Researcher: The target is an EthD domain-containing protein from Dothideomycetes, with this sequence: MPVIYTVLYPKGSVFDADYYANKHMPMALDLLPESLLGYKVYSFPDDAPFAIQCDTEFVSDEAFAGWKDGEVGKKLLEDLKKFSTEAPVIMRRTQLASST

The starting binder is a nanobody: QVQLVESGGGLVQAGGSLRLSCAVSGRTDDIYAAGWFRQAPGKEREFVATISWITDVILYADSVKGRFTISRDTAKNMVFLQMNSLKIEDTALYYCAVLLLRRGGRLLRPDGYDYWGQGTQVTVSS

Modelled complex:
């Protein structure tokens, strides 16, 4: 059953949202073709505590955990400095309720 | 609106090499990825290799890693597959295919690709 990991980038970083949405996240999807199912990127107003949220959908928790120590994890970590001066907070998300 | 013409197939002995070419024409400014698939008699079409025009990511099937190399010539809109250390199991009809629009998680699947060539036969003999 697919799982969601929410990625939040803090306010106050210099953040290149265009690079993130059009280069970084497409590259992540291409590099993880059997584990990352999709993503959605959101921005926030300037007075919010975070600048960017990305919801990432993985096939499993094991698929999420498995990429960090290999070549893909290194490439994505190195790419971080091209769009953000701050590291993100990453949280596994469980849906508790929905009206639709 | 995209045409694909493969070439370079033929008969080769095991351990030998072949280089496949794919000429891509028509509306090529929206290409996201181009790849190679193959189909042996009585089997389903299977993924071999792909290269993204947008991200430069390259992916290979496990069965060909280290032996096959995909590349492209941006100026000529060509895609190549260098096949080294060929095995009898590599015998198949090889297809070039392109994806014009990004589709999540489908780069490894034939049904993720929009346009296909006619195929070029590769036969590996002992």
């Amino acid at each position: 059953m697919p799982v969601i990991y929410t990625v939040l980038y803090p306010k106050g970083s210099v953040f290149d949202a265009d690079y993130y949405a059009n280069k970084h996240m497409p590259m992540a999807l291409d590099l993880l073709p059997e584990s990352l199912l999709g993503y959605k990127v959101y921005s926030f107003p300037d007075d919010a505590p975070f600048a960017i949220q990305c919801d990432t959908e993985f096939v499993s928790d094991e698929a999420f955990a498995g990429w960090k120590d290999g070549e893909v994890g290194k490439k994505l970590l190195e790419d971080l400095k091209k769009f953000s001066t701050e590291a993100p907070v990453i949280m596994r998300r469980t849906q508790l309720a929905s009206s639709t | 609106q995209v045409q694909l013409v493969e070439s370079g197939g033929g008969l080769v002995q095991a351990g030998g090499s072949l280089r496949l070419s794919c000429a891509v024409s028509g509306r090529t400014d929206d290409i996201y990825a181009a790849g190679w698939f193959r189909q042996a008699p009585g089997k389903e079409r299977e993924f071999v290799a792909t290269i993204s025009w947008i991200t430069d990511v390259i992916l290979y099937a496990d069965s060909v890693k280290g032996r096959f190399t995909i590349s492209r010539d941006t100026a000529k809109n060509m895609v190549f597959l260098q096949m080294n250390s060929l095995k009898i199991e590599d015998t198949a009809l090889y297809y070039c295919a392109v994806l014009l629009l990004r589709r999540g998680g489908r780069l490894l699947r034939p049904d993720g690709y929009d346009y296909w060539g006619q195929g070029t036969q590769v036969t590996v003999s002992s």

How does it sit?

Modeller: Its loops gather around a target helix and the loop after it. The structures are predicted, and every effect comes from comparing computed interfaces, with nothing measured. Numbering runs sequentially along each chain, without an antibody scheme.

Binder Tyr32 in CDR1 and Thr55 in CDR2 hydrogen-bond to target Asp30, while Arg102 in CDR3 forms a salt bridge with it. Binder Val57 and Leu107 also lie against that aspartate, and Leu59 and Leu108 cover target Pro33.

Researcher: What happens with leucine in place of Tyr32 and histidine in place of Ser52, a CDR2 residue that only grazes target Asp30?

Modeller: This variant is expected to reduce affinity, so the starting sequence remains the working design. No reliable pose emerges. Leucine cannot make the tyrosine's hydrogen bond and histidine may crowd the site, so either could be responsible.

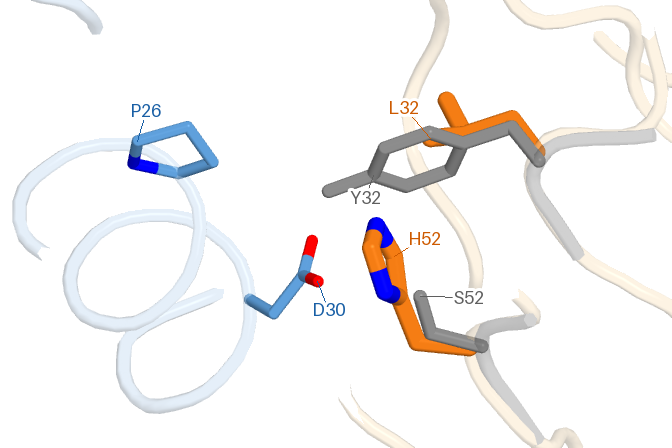
Leucine in place of Tyr32 and histidine in place of Ser52, overlaid on the earlier pose, with old side chains gray, new ones orange, and target Pro26 and Asp30 blue. In every panel, a dashed line is a polar contact in that particular model; the description keeps to bonds found in a majority of the models.

Researcher: And serine in place of Thr55, with arginine in place of Gly105?

Modeller: Besides bonding to target Asp30, Thr55 rests on Pro26 and Met27; Gly105 in CDR3 brushes target Pro33. The pair is predicted to improve binding, and both mutations enter the working design. The pose shifts: Ser55 keeps the hydrogen bond and the Met27 contact, Arg105 lies against target Leu29, and binder Val57 reaches Met27. The added packing may explain the gain.

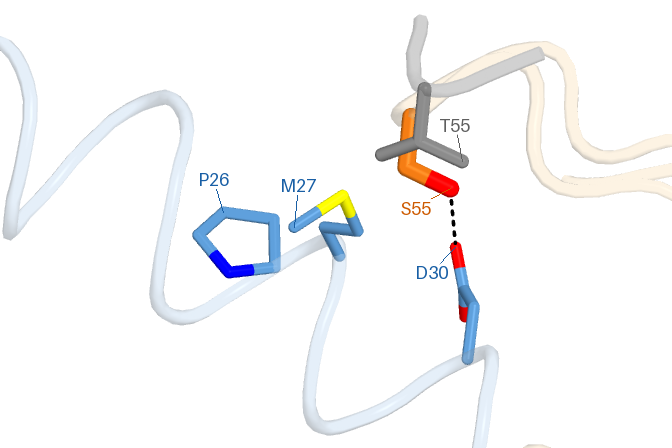
Serine in place of Thr55, beside target Pro26, Met27 and Asp30.

Researcher: What about phenylalanine in place of Trp53, arginine in place of Ile54 and glutamate in place of Asp111?

Modeller: Ile54 in CDR2 skims target Pro26, and the others have no steady contact. This is expected to be a much stronger binder and becomes the working design. Arg54 lies along Pro26 and hydrogen-bonds to the backbone of target Asn22, while Phe53 and Glu111 stay unengaged. Binder Ser52 settles against target Asp30 and Arg106 gains a salt bridge to target Glu34, though Ser55 leaves Met27. Arginine's long reach plausibly helps, but the three mutations cannot be separated.

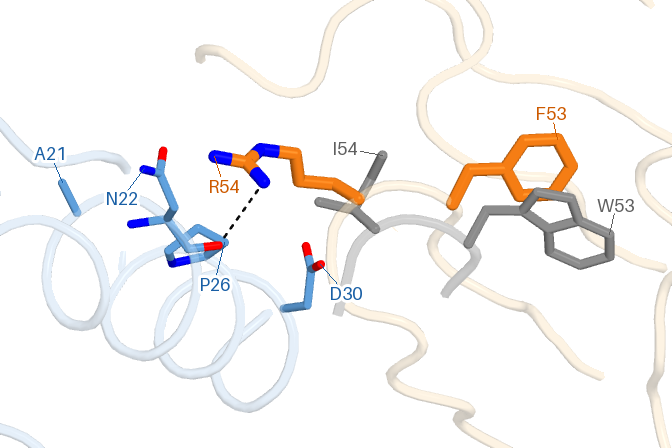
Arginine in place of Ile54 and phenylalanine in place of Trp53, with target Ala21, Asn22, Pro26 and Asp30.

Researcher: How does phenylalanine in place of Tyr32 fare with arginine in place of Val57?

Modeller: Tyr32 bonds to target Asp30, and Val57 nestles against target Met27, Asp30 and Leu31. The mutations are predicted to impair binding severely and are dropped. The placement is uncertain, but phenylalanine lacks the bonding hydroxyl, and arginine probably fits poorly in valine's partly hydrophobic niche.

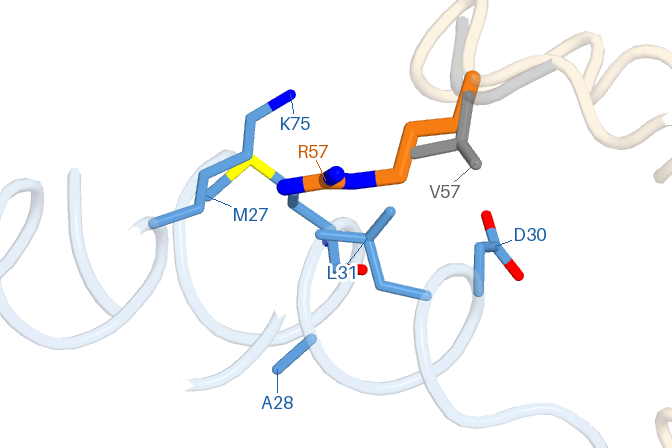
Arginine in place of Val57, overlaid on the earlier pose near target Met27, Asp30 and Leu31.

Researcher: Binder Leu59 and Leu108 both touch target Pro33, and Leu108 also meets Glu34. What of serine in place of Leu59 and phenylalanine in place of Leu108?

Modeller: A much weaker binder is expected, so the leucines stay. Phe108 still contacts Pro33 and Glu34, but Ser59 loses the proline and scarcely reaches target Asp30. Losing nonpolar cover over the proline ring is a likely cause, though phenylalanine may contribute.

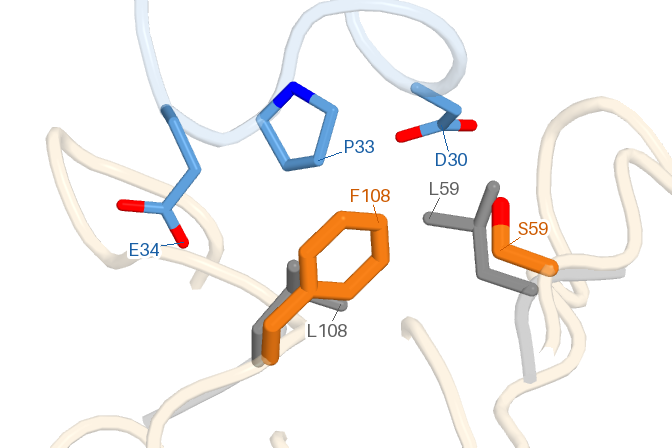
Phenylalanine in place of Leu108 and serine in place of Leu59, with target Asp30, Pro33 and Glu34.

Researcher: Suppose there is tryptophan in place of Tyr32, valine in place of Ser55 and lysine in place of Arg102?

Modeller: All three old residues make polar contacts with target Asp30, and Arg102 also touches target Leu29 and bonds to its backbone. The combination is expected to reduce affinity sharply and is set aside. With no dependable pose, I can only infer that valine's missing hydroxyl and tryptophan's bulk disturb the bonding around Asp30.

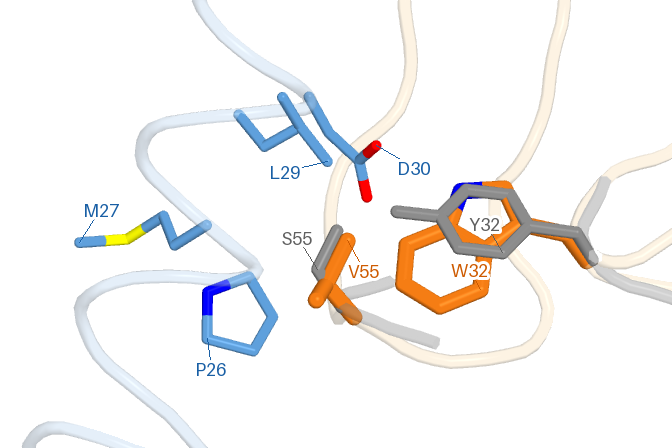
Valine in place of Ser55 and tryptophan in place of Tyr32, overlaid on the earlier pose by target Pro26, Met27, Leu29 and Asp30.

Researcher: And arginine in place of Tyr32, with leucine in place of Arg54?

Modeller: The old residues hydrogen-bond to target Asp30 and Asn22, respectively. This variant is predicted to impair binding greatly and is not kept. It finds no convincing placement. Leucine's side chain cannot bond to the Asn22 backbone, and a positive charge near Asp30 apparently does not make up for what is removed.

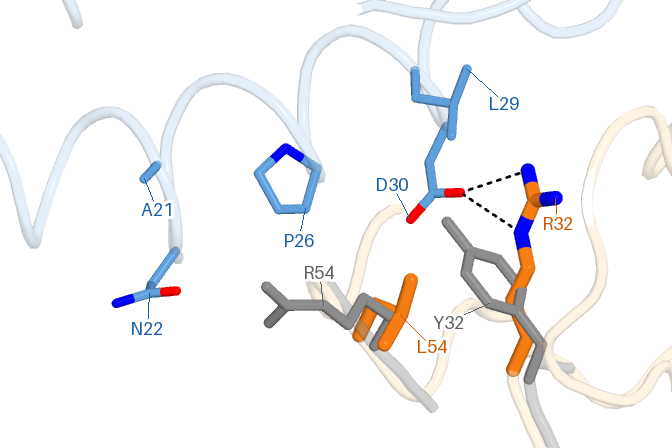
Arginine in place of Tyr32 and leucine in place of Arg54, with target Asn22, Pro26 and Asp30.

Researcher: What about methionine in place of Leu59 and alanine in place of Leu108, where both leucines meet target Pro33?

Modeller: That is expected to be a far weaker binder, so the working design stands. The pose is unresolved. Alanine may be too short to cover the proline, and flexible methionine may fit less snugly than leucine.

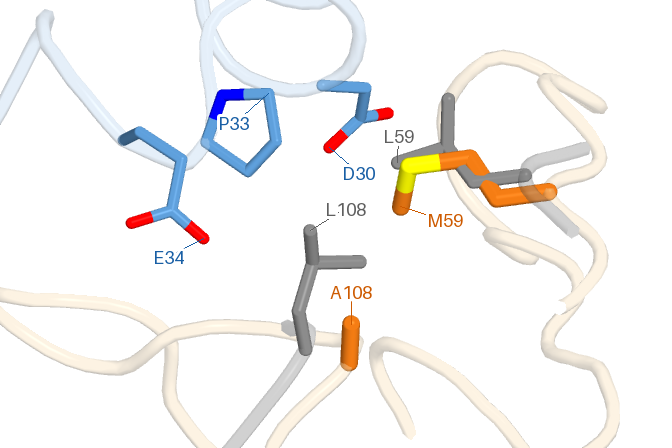
Methionine in place of Leu59 and alanine in place of Leu108, near target Asp30, Pro33 and Glu34.

Researcher: What follows from histidine in place of Tyr32, isoleucine in place of Leu59 and glycine in place of Arg102?

Modeller: Between them, the old residues contact target Leu29, Asp30 and Pro33. The mutations are expected to reduce affinity substantially, and none is retained. New contacts cannot be assigned with confidence. Histidine may fall short of Asp30, isoleucine branches differently, and glycine could loosen CDR3.

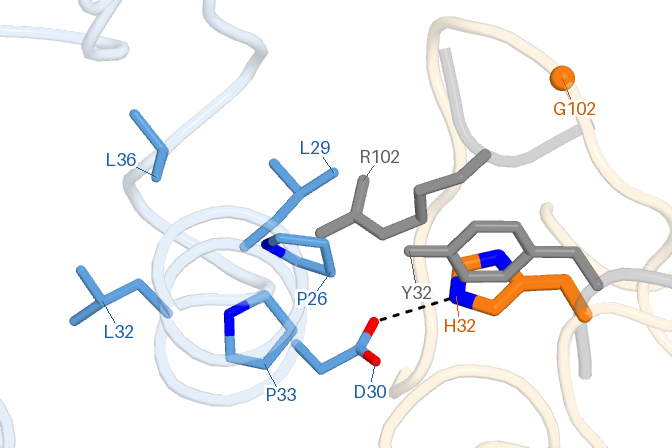
Histidine in place of Tyr32 and glycine in place of Arg102, with target Leu29, Asp30 and Pro33.

Researcher: And glutamine in place of Ser52, tyrosine in place of Leu107 and phenylalanine in place of Leu108?

Modeller: Ser52 now hydrogen-bonds to target Asp30, Leu107 leans on that aspartate, and Leu108 meets target Pro33 and Glu34. The variant is predicted to impair binding heavily and is discarded. It has no trustworthy pose. Every replacement is larger, which suggests crowding.

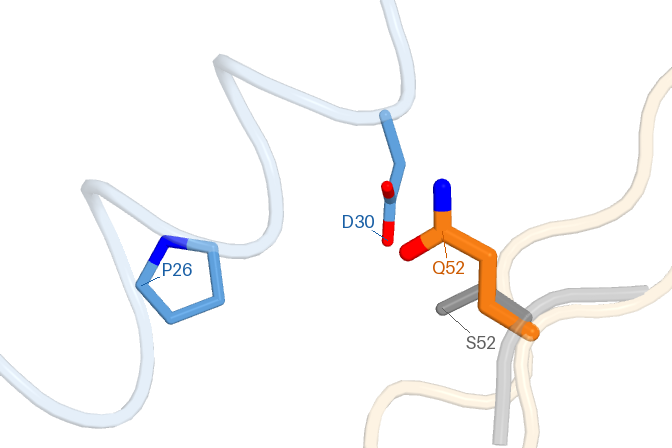
Glutamine in place of Ser52, overlaid on the earlier pose beside target Pro26 and Asp30.

Researcher: How about phenylalanine in place of Tyr32 with methionine in place of Arg103?

Modeller: Tyr32 bonds to target Asp30, whereas Arg103 in CDR3 has no lasting target contact. A much weaker binder is expected, and neither mutation stays. No clear pose forms. This points toward the tyrosine hydroxyl, which phenylalanine lacks, although an indirect role for Arg103 remains possible.

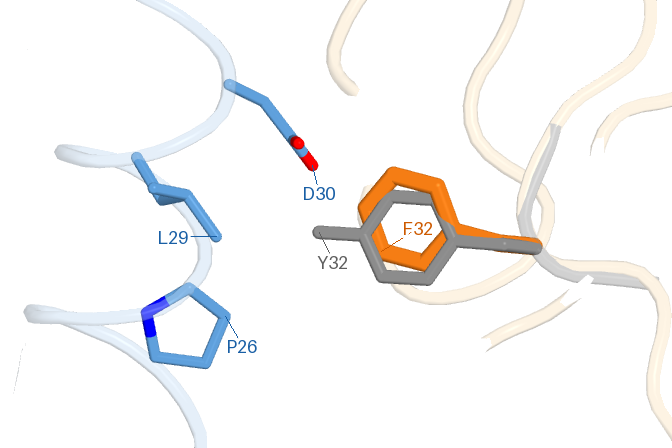
Phenylalanine in place of Tyr32, overlaid on the earlier pose near target Pro26, Leu29 and Asp30.

Researcher: What does arginine in place of Ser52 do alongside tryptophan in place of Leu108?

Modeller: The serine bonds to target Asp30, and the leucine rests on target Pro33 and Glu34. Replacing them is expected to reduce affinity greatly, so both remain. The binder's position becomes uncertain. Arginine could pair with aspartate in principle, but these side chains may be too big for the space.

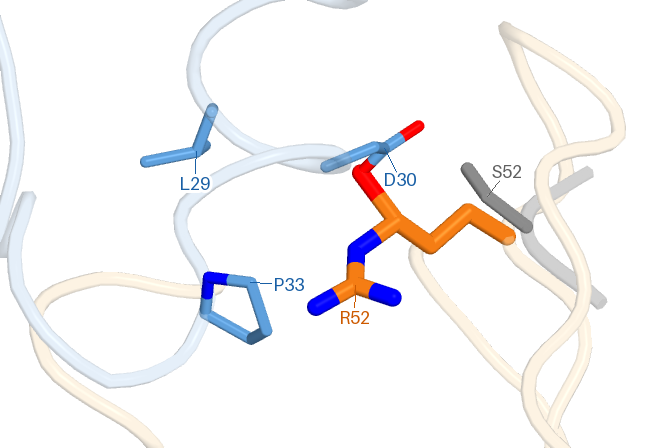
Arginine in place of Ser52, with target Leu29, Asp30 and Pro33.

Researcher: And glutamine in place of Tyr32, lysine in place of Arg102 and phenylalanine in place of Leu107?

Modeller: Each old residue touches target Asp30. This set is predicted to impair binding severely and is left behind. Without a credible pose the cause is unclear, though loss of Tyr32 again fits the pattern.

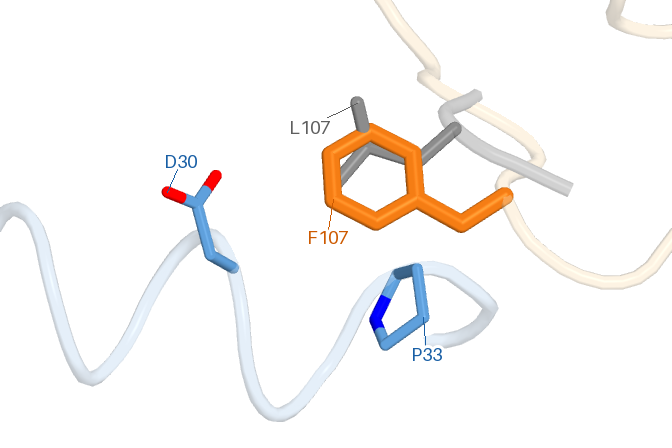
Phenylalanine in place of Leu107, near target Asp30 and Pro33.

Researcher: What about tyrosine in place of Arg102 and proline in place of Gly104?

Modeller: Arg102 has its salt bridge to target Asp30 and its contacts with Leu29, while Gly104 just brushes target Leu37. The pair is expected to enhance affinity and joins the working design. Tyr102 lies against Leu29 without arginine's polar bonds, and Pro104 sits on Leu37, in a target strand. Binder Arg105 gains a backbone-to-backbone hydrogen bond with target Pro33 and contacts with Glu34 and Leu37, while Arg106 loses its salt bridge. Nonpolar packing and a stiffer CDR3 may together outweigh the lost charge pairs.

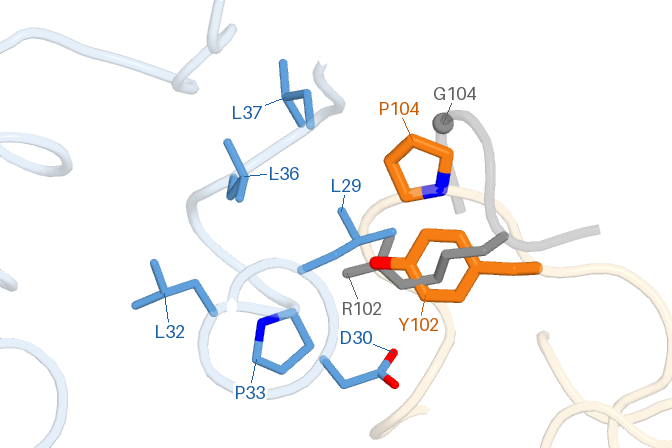
Tyrosine in place of Arg102 and proline in place of Gly104, with target Leu29, Asp30, Pro33 and Leu37.

Researcher: In CDR1, what of phenylalanine in place of Asp29 and valine in place of Ala34?

Modeller: Neither old residue steadily touches the target. The variant is expected to be a weaker binder and is not adopted. The new residues make no steady contact either, but CDR3 rearranges. Tyr102 and Pro104 lose their packing and Arg105 its bond to target Pro33; Arg105 instead engages target Leu29 and Leu36, and Leu108 meets target Glu34. The effect is probably indirect, through loop shape.

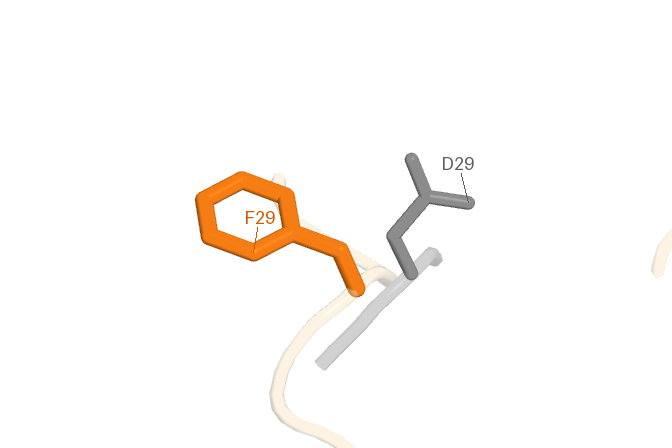
Phenylalanine in place of binder Asp29, with no target residue close enough to draw.

Researcher: And asparagine in place of the binder's own Asp30, arginine in place of Leu101 and glycine in place of Arg106?

Modeller: These CDR1 and CDR3 residues have no stable target contact in the working design. Predicted affinity is about the same, so the mutations are not carried forward. Binder Tyr102 gains a hydrogen bond to the backbone of target Leu36, but the replacements stay unengaged, which may be why they are tolerated.

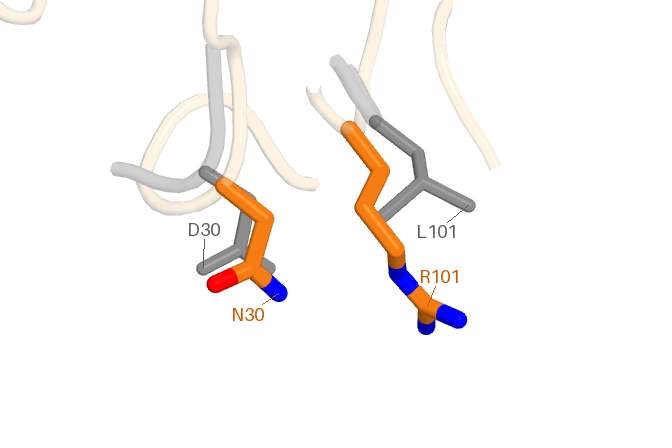
Asparagine in place of binder Asp30 and arginine in place of Leu101, with no target residue near enough to show.

Researcher: What if valine in place of Ala34 is paired with arginine in place of Leu101?

Modeller: Neither old residue holds the target. Binding is expected to be essentially unchanged, and the working design stays. The replacements make no steady contacts. Since valine is tolerated here, phenylalanine at binder position 29, alone or with valine, is the likelier source of the earlier loss.

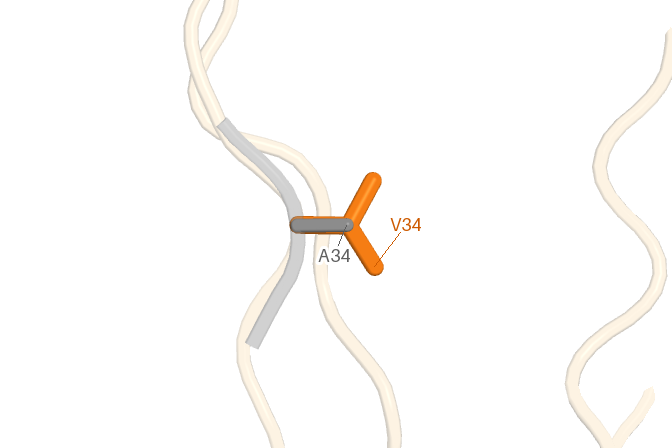
Valine in place of Ala34, with no target residue within drawing range.

Researcher: How about isoleucine in place of Arg54, glycine in place of Pro104 and glycine in place of Arg105?

Modeller: Arg54 engages target Asn22 and Pro26, and Pro104 covers target Leu37. Arg105 also touches Leu37, bonds to the Pro33 backbone and forms a salt bridge with Glu34. Restoring these starting residues is predicted to impair binding greatly, so the working design holds. Ile54 and Gly105 only skim the target, although Gly104 makes a backbone hydrogen bond with Leu37. That bond apparently cannot replace the combined side-chain contacts.

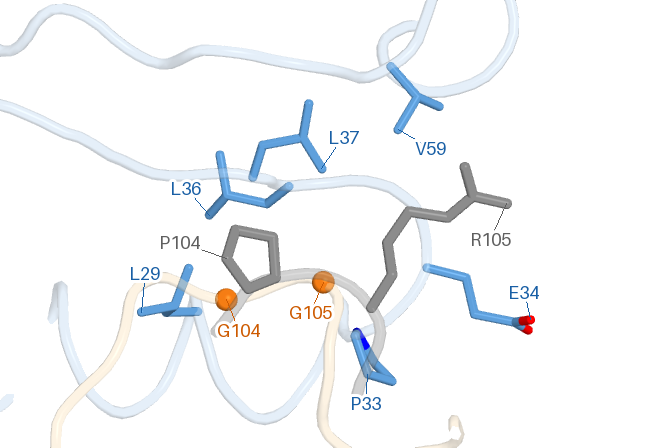
Glycine in place of both Arg105 and Pro104, with target Pro33, Glu34, Leu36 and Leu37.

Researcher: Which design is best overall?

Modeller: The one carrying Phe53, Arg54, Ser55, Tyr102, Pro104, Arg105 and Glu111. Its interface is confidently predicted, and it is expected to be a much stronger binder than the start: QVQLVESGGGLVQAGGSLRLSCAVSGRTDDIYAAGWFRQAPGKEREFVATISFRSDVILYADSVKGRFTISRDTAKNMVFLQMNSLKIEDTALYYCAVLLLYRPRRLLRPEGYDYWGQGTQVTVSS

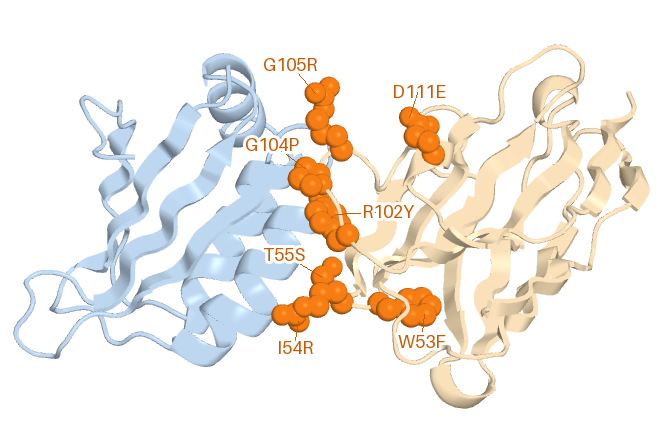
The whole final complex, with the target pale blue, the binder pale orange and side chains that differ from the start as orange spheres.

Researcher: What does this target want from a binder?

Modeller: The predictions favor hydroxyl groups around target Asp30, supplied by binder Tyr32 and the small Ser52 and Ser55. They favor aliphatic side chains alongside: Val57 against target Met27 and Leu31, and leucines at 59, 107 and 108 around target Pro33. At one edge, a long hydrogen-bond donor, Arg54, reaches the target's Asn22 backbone. At the other, the rings of Tyr102 and Pro104 cover target Leu29 and Leu37, while Arg105 and Arg109 pair with target Glu34. A salt bridge from position 102 appears dispensable.

Because the mutations come in groups, individual roles remain inferences. Still, the predictions argue against replacing Tyr32, enlarging Ser52, putting a long charged residue at 57, swapping the interface leucines for small or aromatic residues, or stripping the contacts at 54, 104 and 105 together.